# Design review: a minibinder against a DinB family protein

The starting design was a 63-residue minibinder with two helices followed by a pair of strands, modelled against a DinB family protein from Acidobacteriota.

Target sequence: MTIIDSLIREFKNEAQTTRKHFERLPSDKLDWRPHEKSFTAGGLASHIVECVSWADSIFNLDELDVDLATYKPYQATSAADLIKTFDDKVANCKQVLEGVDEETMMQLWRLKMMGQLMFEKPRAEVFRDFTLSHLIHHRGQFSVYCACSTSQSPVPTGRALMSKPQQTNTKQE

Starting binder sequence: QTMPQRMFEVFLKLADKYADKDPDLARRIQAMADDAYEAIRYSGSPRPIEYRDENGDLRVRFQ

Predicted starting complex, target first:
């Protein structure tokens, strides 16, 4: 299995799981937040979509220099917009990955902000660290948001809020 | 140097650079620096110490 095949398989699986998480958020809870200084649920989901959307820049440019004065990250306007935009960005990311050869995947890529170098590392590592790891991390945060906002959630009939798993049982050997 | 530490240092210097030229931009960049600082605190990584060198240039070290 190549690095590209491994990344495509992992990305497809994580994207599918993420989509299911987005579907759990009630359509009227996009502006909900647990605290005034926290992301809204829509903002957090939009950040996940943003992480996926960088695939073109990572694989088709030698660098990205973000102009902080003009950069406008994606911001979902509705639950329907969120799902559609996520699906579009996932499809594009899959297509980009399928078009990349091994040599390009291993070449250094640079992120700059306002001309300042933030990092320089292989494209494969950038995609794994920036896209995949961020997606998984923020999806975990998002699932907590869904649980905390459940007063309007489409709850399955007869199902209470789930107890958290007991982690001590999983660590006994 | 961790990524939050790099982000803090870069954003702090940029906010300083733009403080007179574009105060609204400088304030937005400073907010990003503040967010990076909170990530440093949360992770337990060495915290930044700001100072100005003999030339007045803003510097950061971590301890």
């Amino acid at each position: 299995m190549t690095i590209i095949d491994s990344l495509i398989r992992e990305f497809k699986n994580e994207a599918q799981t993420t989509r299911k998480h987005f579907e759990r958020l009630p359509s009227d809870k996009l502006d909900w937040r647990p605290h005034e200084k926290s992301f809204t649920a829509g903002g957090l989901a939009s950040h996940i979509v943003e992480c996926v959307s960088w695939a073109d820049s990572i694989f088709n440019l030698d660098e990205l220099d973000v102009d902080l004065a003009t950069y406008k990250p994606y911001q979902a306007t509705s639950a329907a917009d969120l799902i559609k935009t996520f699906d579009d960005k996932v499809a594009n990311c899959k297509q980009v990955l399928e078009g990349v050869d091994e040599e390009t995947m291993m070449q250094l890529w640079r992120l700059k902000m306002m001309g300042q170098l933030m990092f320089e590392k292989p494209r494969a590592e950038v995609f794994r660290d920036f896209t995949l790891s961020h997606l998984i991390h923020h999806r975990g945060q998002f699932s907590v948001y869904c649980a905390c906002s459940t007063s309007q959630s489409p709850v399955p009939t007869g199902r209470a809020l789930m107890s958290k798993p007991q982690q001590t049982n999983t660590k006994q050997e | 140097q961790t990524m939050p530490q790099r982000m803090f240092e870069v954003f702090l210097k940029l906010a300083d650079k733009y403080a007179d030229k574009d105060p609204d931009l400088a304030r937005r960049i400073q907010a990003m620096a503040d967010d990076a600082y909170e990530a440093i605190r949360y992770s337990g990584s060495p915290r930044p110490i700001e100072y100005r060198d003999e030339n007045g240039d803003l510097r950061v070290r971590f301890q």

All structures here were computed, so every effect on binding is a prediction and none is a measurement.

The binder sat on the target through its helices. Along the first, M3, R6, M7, V10, L14 and Y18 covered a largely hydrophobic stretch of target made up of M114, Q116, M118 and F119, while F11 reached target L68 and M113. From the second helix, L25, I29 and M32 gathered around target L68.

Each mutant was built on the working design, the best so far, and compared with it. Edits always refer to the binder.

## 1. D20N, E38Y, E54K

None of these three acidic residues had a steady contact with the target. The mutant ranked far lower and had no reliable pose. Interface contacts do not explain the loss, though removing so much negative charge may have affected the binder itself.

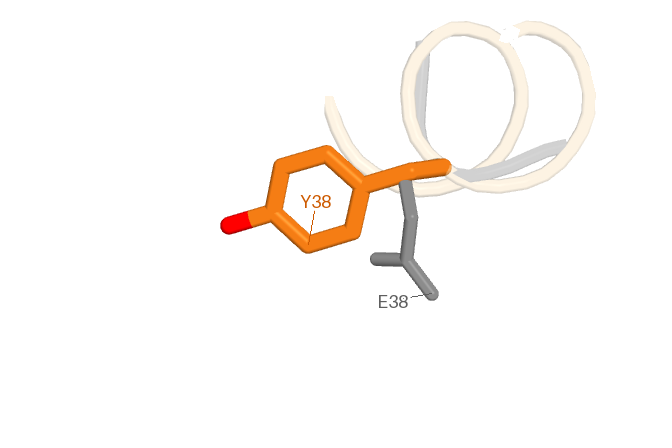
E38Y overlaid on the earlier pose, with the old side chain gray, the new one orange and no target residue (blue in close-ups) near enough to draw. Dashes in these pictures mark polar contacts in a single prediction; only those that persist from model to model count as bonds in the text.

## 2. Y18R, L25I, I29L

Y18 lay against target M114, L25 against L68 and A69, and I29 against L68. Predicted binding was reduced, and no placement could be trusted. Arginine put a charge beside a methionine, and the other edits altered side-chain branching near L68. Either might have loosened the fit.

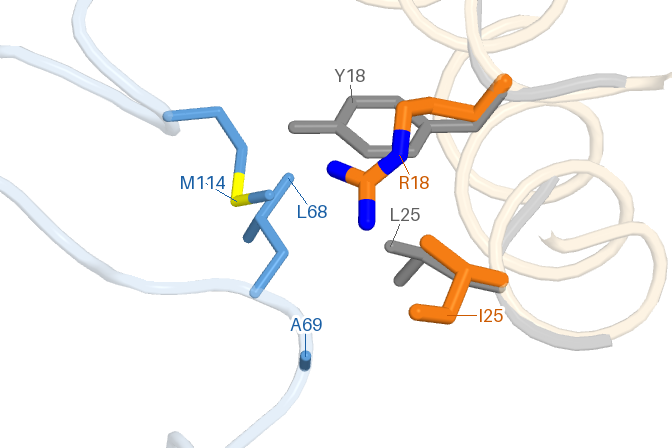
L25I and Y18R overlaid on the earlier pose, with target L68, A69 and M114.

## 3. L14Q, L25H, R28M

L14 rested on target M114 and Q116. L25 met target L68 and A69, which R28 only grazed. This combination ranked lower, leaving the pose uncertain. Making both leucines more polar plausibly weakened the hydrophobic face.

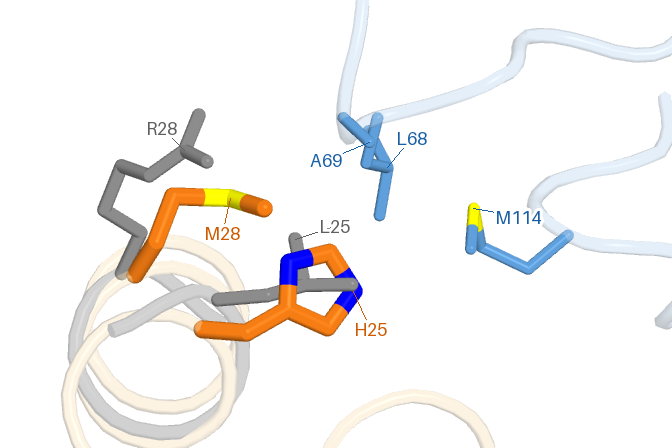
L25H and R28M overlaid on the earlier pose, near target L68, A69 and M114.

## 4. Y37D, E38R, A39G

These neighbors in the second helix had no lasting hold on the target. Predicted binding fell, and the model could not settle the binder's position. Glycine tends to destabilize helices, but the contacts offer no explanation.

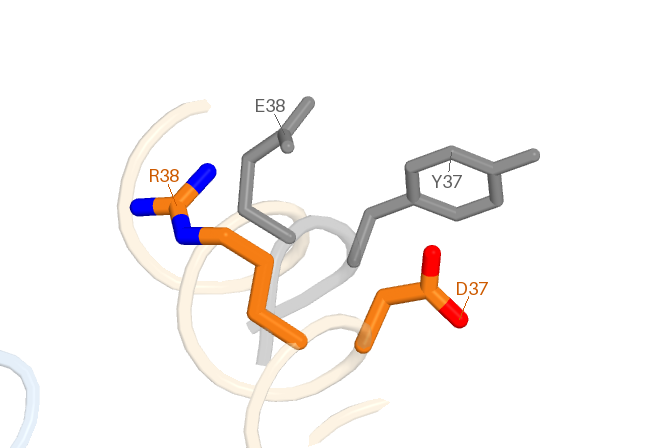
E38R and Y37D, with no target residue close enough to draw.

## 5. M3I, R6D, L14Y

M3 touched target F119, R6 touched M118, and L14 touched M114 and Q116. Predicted binding was essentially unchanged, so the working design stayed. The binder took a different pose, with Y14 against target L68 and A69 and no steady contact from I3 or D6. The new packing may have offset what was lost.

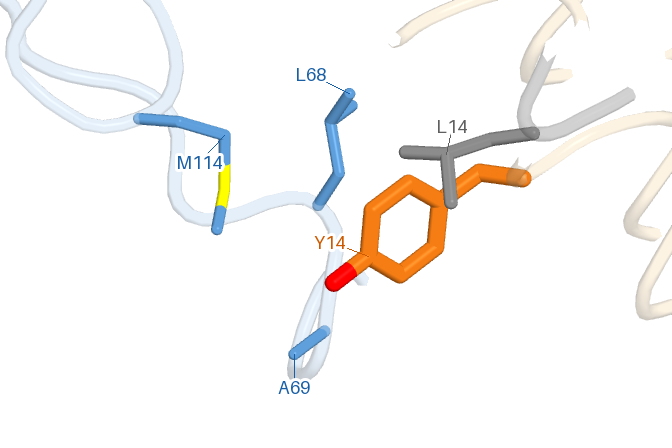
L14Y with the old binder overlaid on the new pose, beside target L68, A69 and M114.

## 6. R6F, M7Y, R28N

R6 and M7 both leaned on target M118, while R28 brushed L68 and A69. The result was a large drop in rank, with no dependable pose. Two rigid rings may have fitted around M118 less well than the flexible chains they replaced.

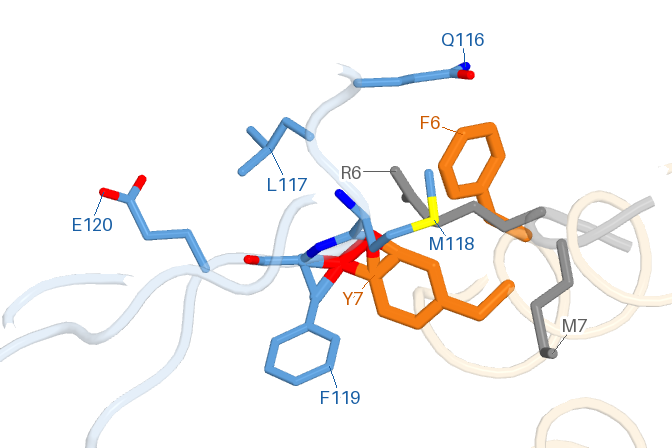
M7Y and R6F beside the target stretch from Q116 to E120.

## 7. R6L, Y18V, I29W

The original residues met target M118, M114 and L68, respectively. The mutant ranked lower, and its placement was unresolved. Valine has less reach than tyrosine and tryptophan needs more room than isoleucine, so hydrophobic character may not have made up for altered shape.

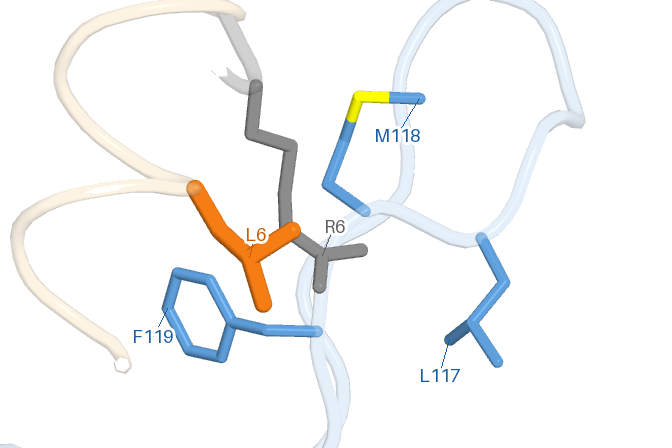
R6L near target L117, M118 and F119.

## 8. M3L, F11W, I29M

M3 contacted target F119, F11 spanned L68 and M113, and I29 adjoined L68. Predicted binding was reduced, without a convincing pose. All three positions remained hydrophobic, which again suggests a problem of shape, perhaps the larger ring at position 11.

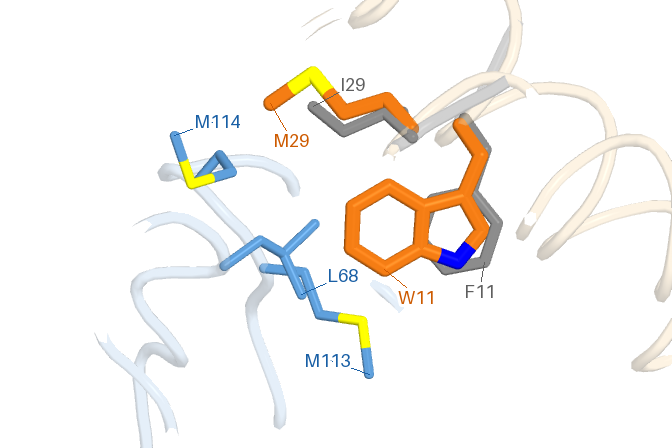
F11W and I29M overlaid on the earlier pose, with target L68, M113 and M114.

## 9. M7F, L25F, I29M

M7 sat against target M118, and L25 and I29 shared L68, with L25 also reaching A69. These edits lowered the rank and left no clear binding arrangement. The added rings could have crowded the interface or the packing between the binder's helices.

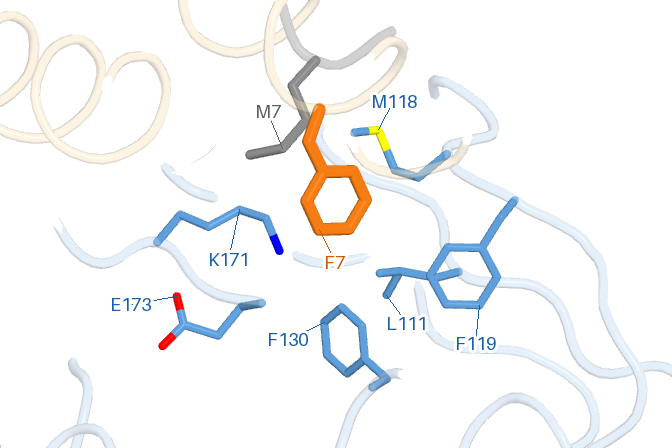
M7F with nearby target residues including L111, M118, F119 and F130.

## 10. R6Q, V10L, R28Y

R6 and V10 shared target M118, V10 also met Q116, and R28 made only glancing contact with L68 and A69. Predicted binding was sharply reduced. With no reliable pose the cause is open, although leucine may have been too large for the space valine occupied.

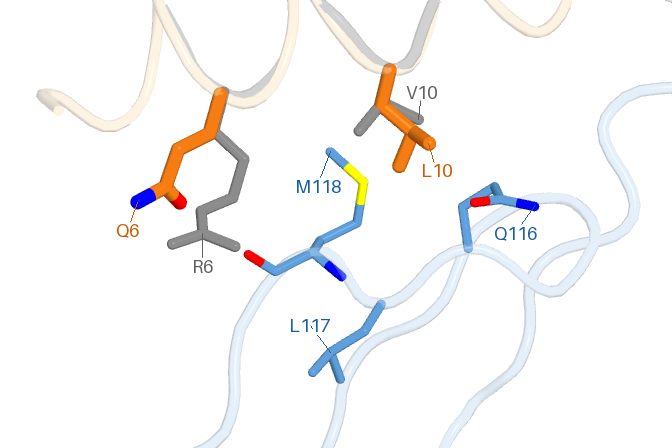
V10L and R6Q overlaid on the earlier pose, beside target Q116, L117 and M118.

## 11. L14P, R28F, M32S

L14 covered target M114 and Q116, R28 skimmed L68 and A69, and M32 pressed on L68. The mutant ranked lower and could not be placed with confidence. Proline probably disturbed the first helix, and serine offers little of methionine's hydrophobic surface.

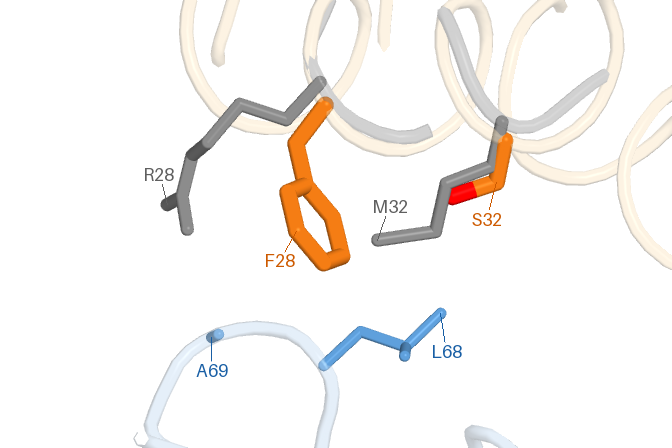
R28F and M32S overlaid on the earlier pose, near target L68 and A69.

## 12. F11Y, Y18W, L25F

F11 touched target L68 and M113, Y18 touched M114, and L25 touched L68 and A69. Rank fell steeply, and no trustworthy pose emerged. Every side chain grew, and tyrosine brought a hydroxyl into hydrophobic surroundings, so crowding or an unpaired polar group could be responsible.

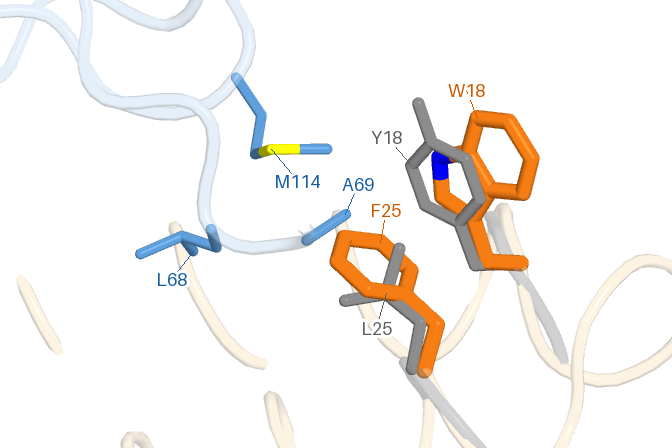
L25F and Y18W overlaid on the earlier pose, with target L68, A69 and M114.

## 13. M3F, P4K, R47H

M3 rested on target F119, while binder P4 and R47 made no steady contact. Predicted binding was improved, and this mutant became the working design, carrying all three edits forward. F3 now lay against both M118 and F119 of the target, whereas K4 and the binder's H47 remained without stable partners. A broad ring suits a methionine and phenylalanine surface, making M3F a plausible contributor, though it was not tested alone.

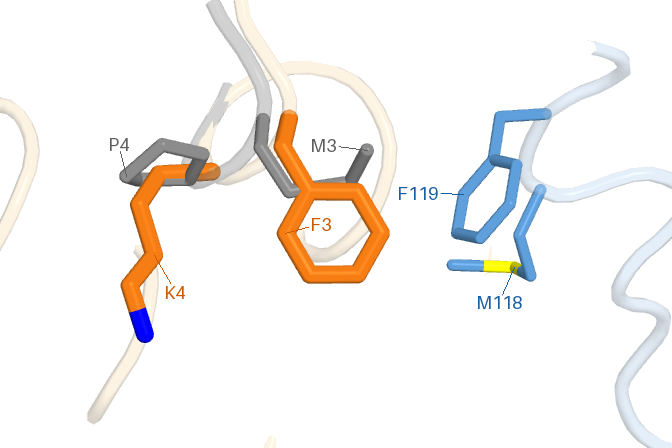
M3F and P4K near target M118 and F119.

## 14. F3V, Y18I, I29F

F3 covered target M118 and F119, Y18 met M114, and I29 met L68. The mutant ranked about level with the working design and was not kept. In a different pose, V3 lay by target K121, E125 and D129, I18 just grazed L68, and F29 contacted L68 and Y71. Packing by the new ring may have compensated for the lost contacts.

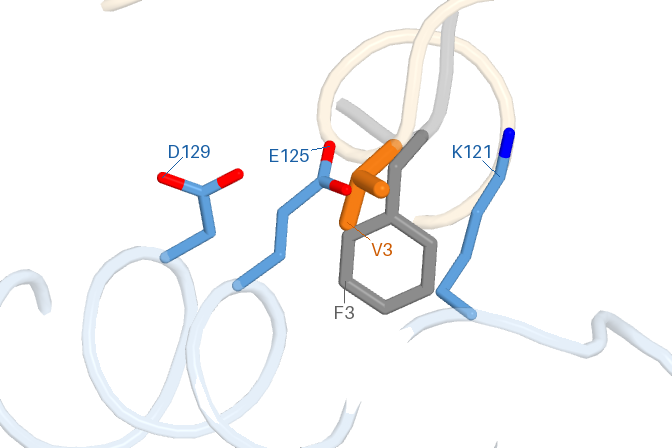
F3V with the old binder overlaid on the new pose, beside target K121, E125 and D129.

## 15. R6E, F11Y, Y18L

In the working design, R6 lay along target M118 and hydrogen-bonded to the backbone of L117. F11 contacted target L68 and M113, and Y18 contacted M114. Predicted binding was greatly reduced, and the pose became uncertain. Glutamate cannot donate a hydrogen bond as arginine does, and the hydroxyl at position 11 was again a possible liability.

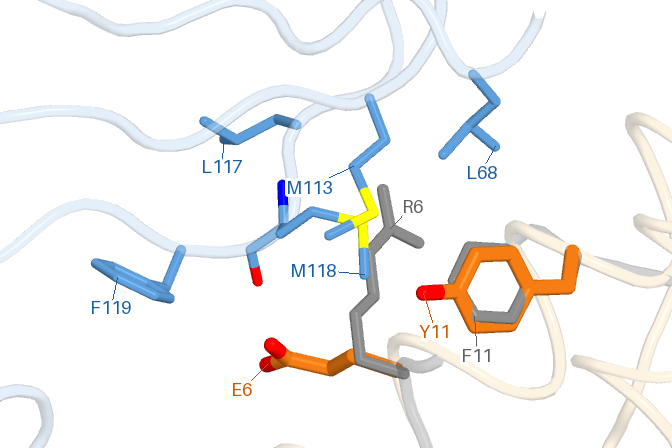
F11Y and R6E overlaid on the earlier pose, with target L68, M113, L117, M118 and F119.

## 16. R6K, F11H, L25F

R6 engaged target M118 and the L117 backbone, F11 bridged L68 and M113, and L25 met L68 and A69. This mutant ranked far lower, with no credible placement. Lysine keeps arginine's charge but not its hydrogen-bonding geometry, histidine is more polar than phenylalanine, and F25 added bulk. Any of these could have contributed.

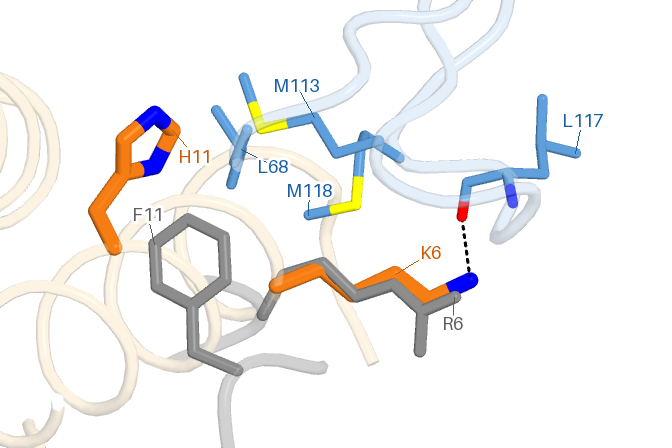
R6K and F11H near target L68, M113, L117 and M118.

## 17. L12V, Y37D, E50F

L12 and Y37 in the helices and E50 in the first strand all lacked steady target contacts. Predicted binding was greatly improved, and all three edits entered the working design.

F50 settled against target Y71 and M113, while V12 and D37 had no steady contacts. The pose shifted, and the binder's H47 gained packing against target S133 and H134 and a hydrogen bond to H134. Binder M7 lost target M118, and L25 lost L68. Replacing a carboxylate with a ring probably suited the aromatic and methionine surface and helped draw the strand in, although no mutant isolated E50F. Y37D had also appeared in the lower-ranked mutant 4, so it was no guarantee of improvement.

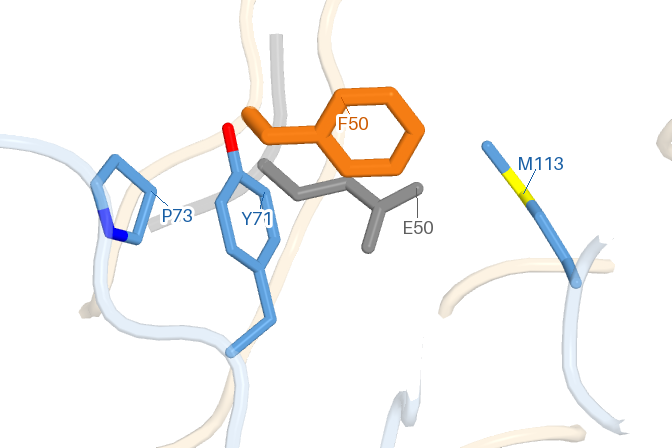
E50F with the old binder overlaid on the new pose, beside target Y71, P73 and M113.

## The final design

Mutant 17 was the best overall and ranked far higher than the start, with a confidently predicted interface. It carried M3F, P4K, L12V, Y37D, R47H and E50F.

Final binder sequence: QTFKQRMFEVFVKLADKYADKDPDLARRIQAMADDADEAIRYSGSPHPIFYRDENGDLRVRFQ

The helices kept most of their contacts, and the strands now took part. Binder P48 hydrogen-bonded through its backbone to the target's H47, and I49 nestled against target F39, H47 and H138. Binder Y51, R61 and Q63 also met target F39, while L58 lay against L68, Y71 and P73. R52 and R61 hydrogen-bonded to the backbones of target Y71 and K37, respectively.

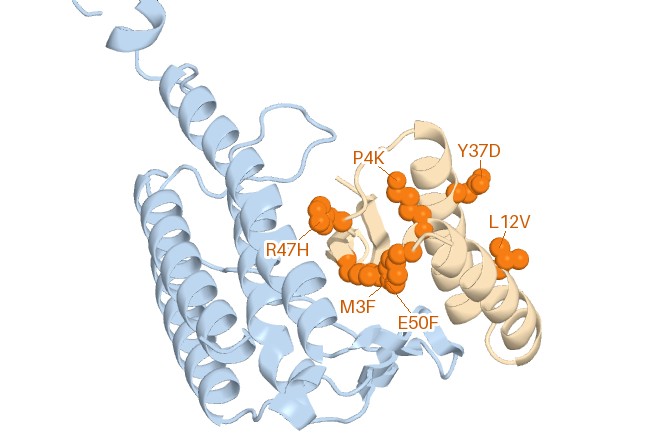
The final complex, with the target pale blue, the binder pale orange and side chains that differ from the start as orange spheres.

## What this target wants

The predictions favor hydrophobic coverage anchored by a few hydrogen bonds. On the binder's first helix, that means an aromatic ring at position 3 over target L111, M118 and F119, arginine at 6 for the L117 backbone, and phenylalanine at 11 against L68 and M113. V10, L14 and Y18 cover target M114, Q116 and M118, while medium-sized hydrophobic side chains at 25, 29 and 32 suit L68 and A69.

Beyond the helices, the models favor an aromatic side chain at binder position 50 against target Y71 and M113, histidine at 47 beside target H134, and hydrophobic I49 and Y51 around target F39.

The predictions discourage polar or larger rings at position 11, phenylalanine at 25, and proline or glycine within the helices. Positions without target contacts should not be assumed free to change. Because every mutant combined several edits, these preferences remain inferences about individual residues.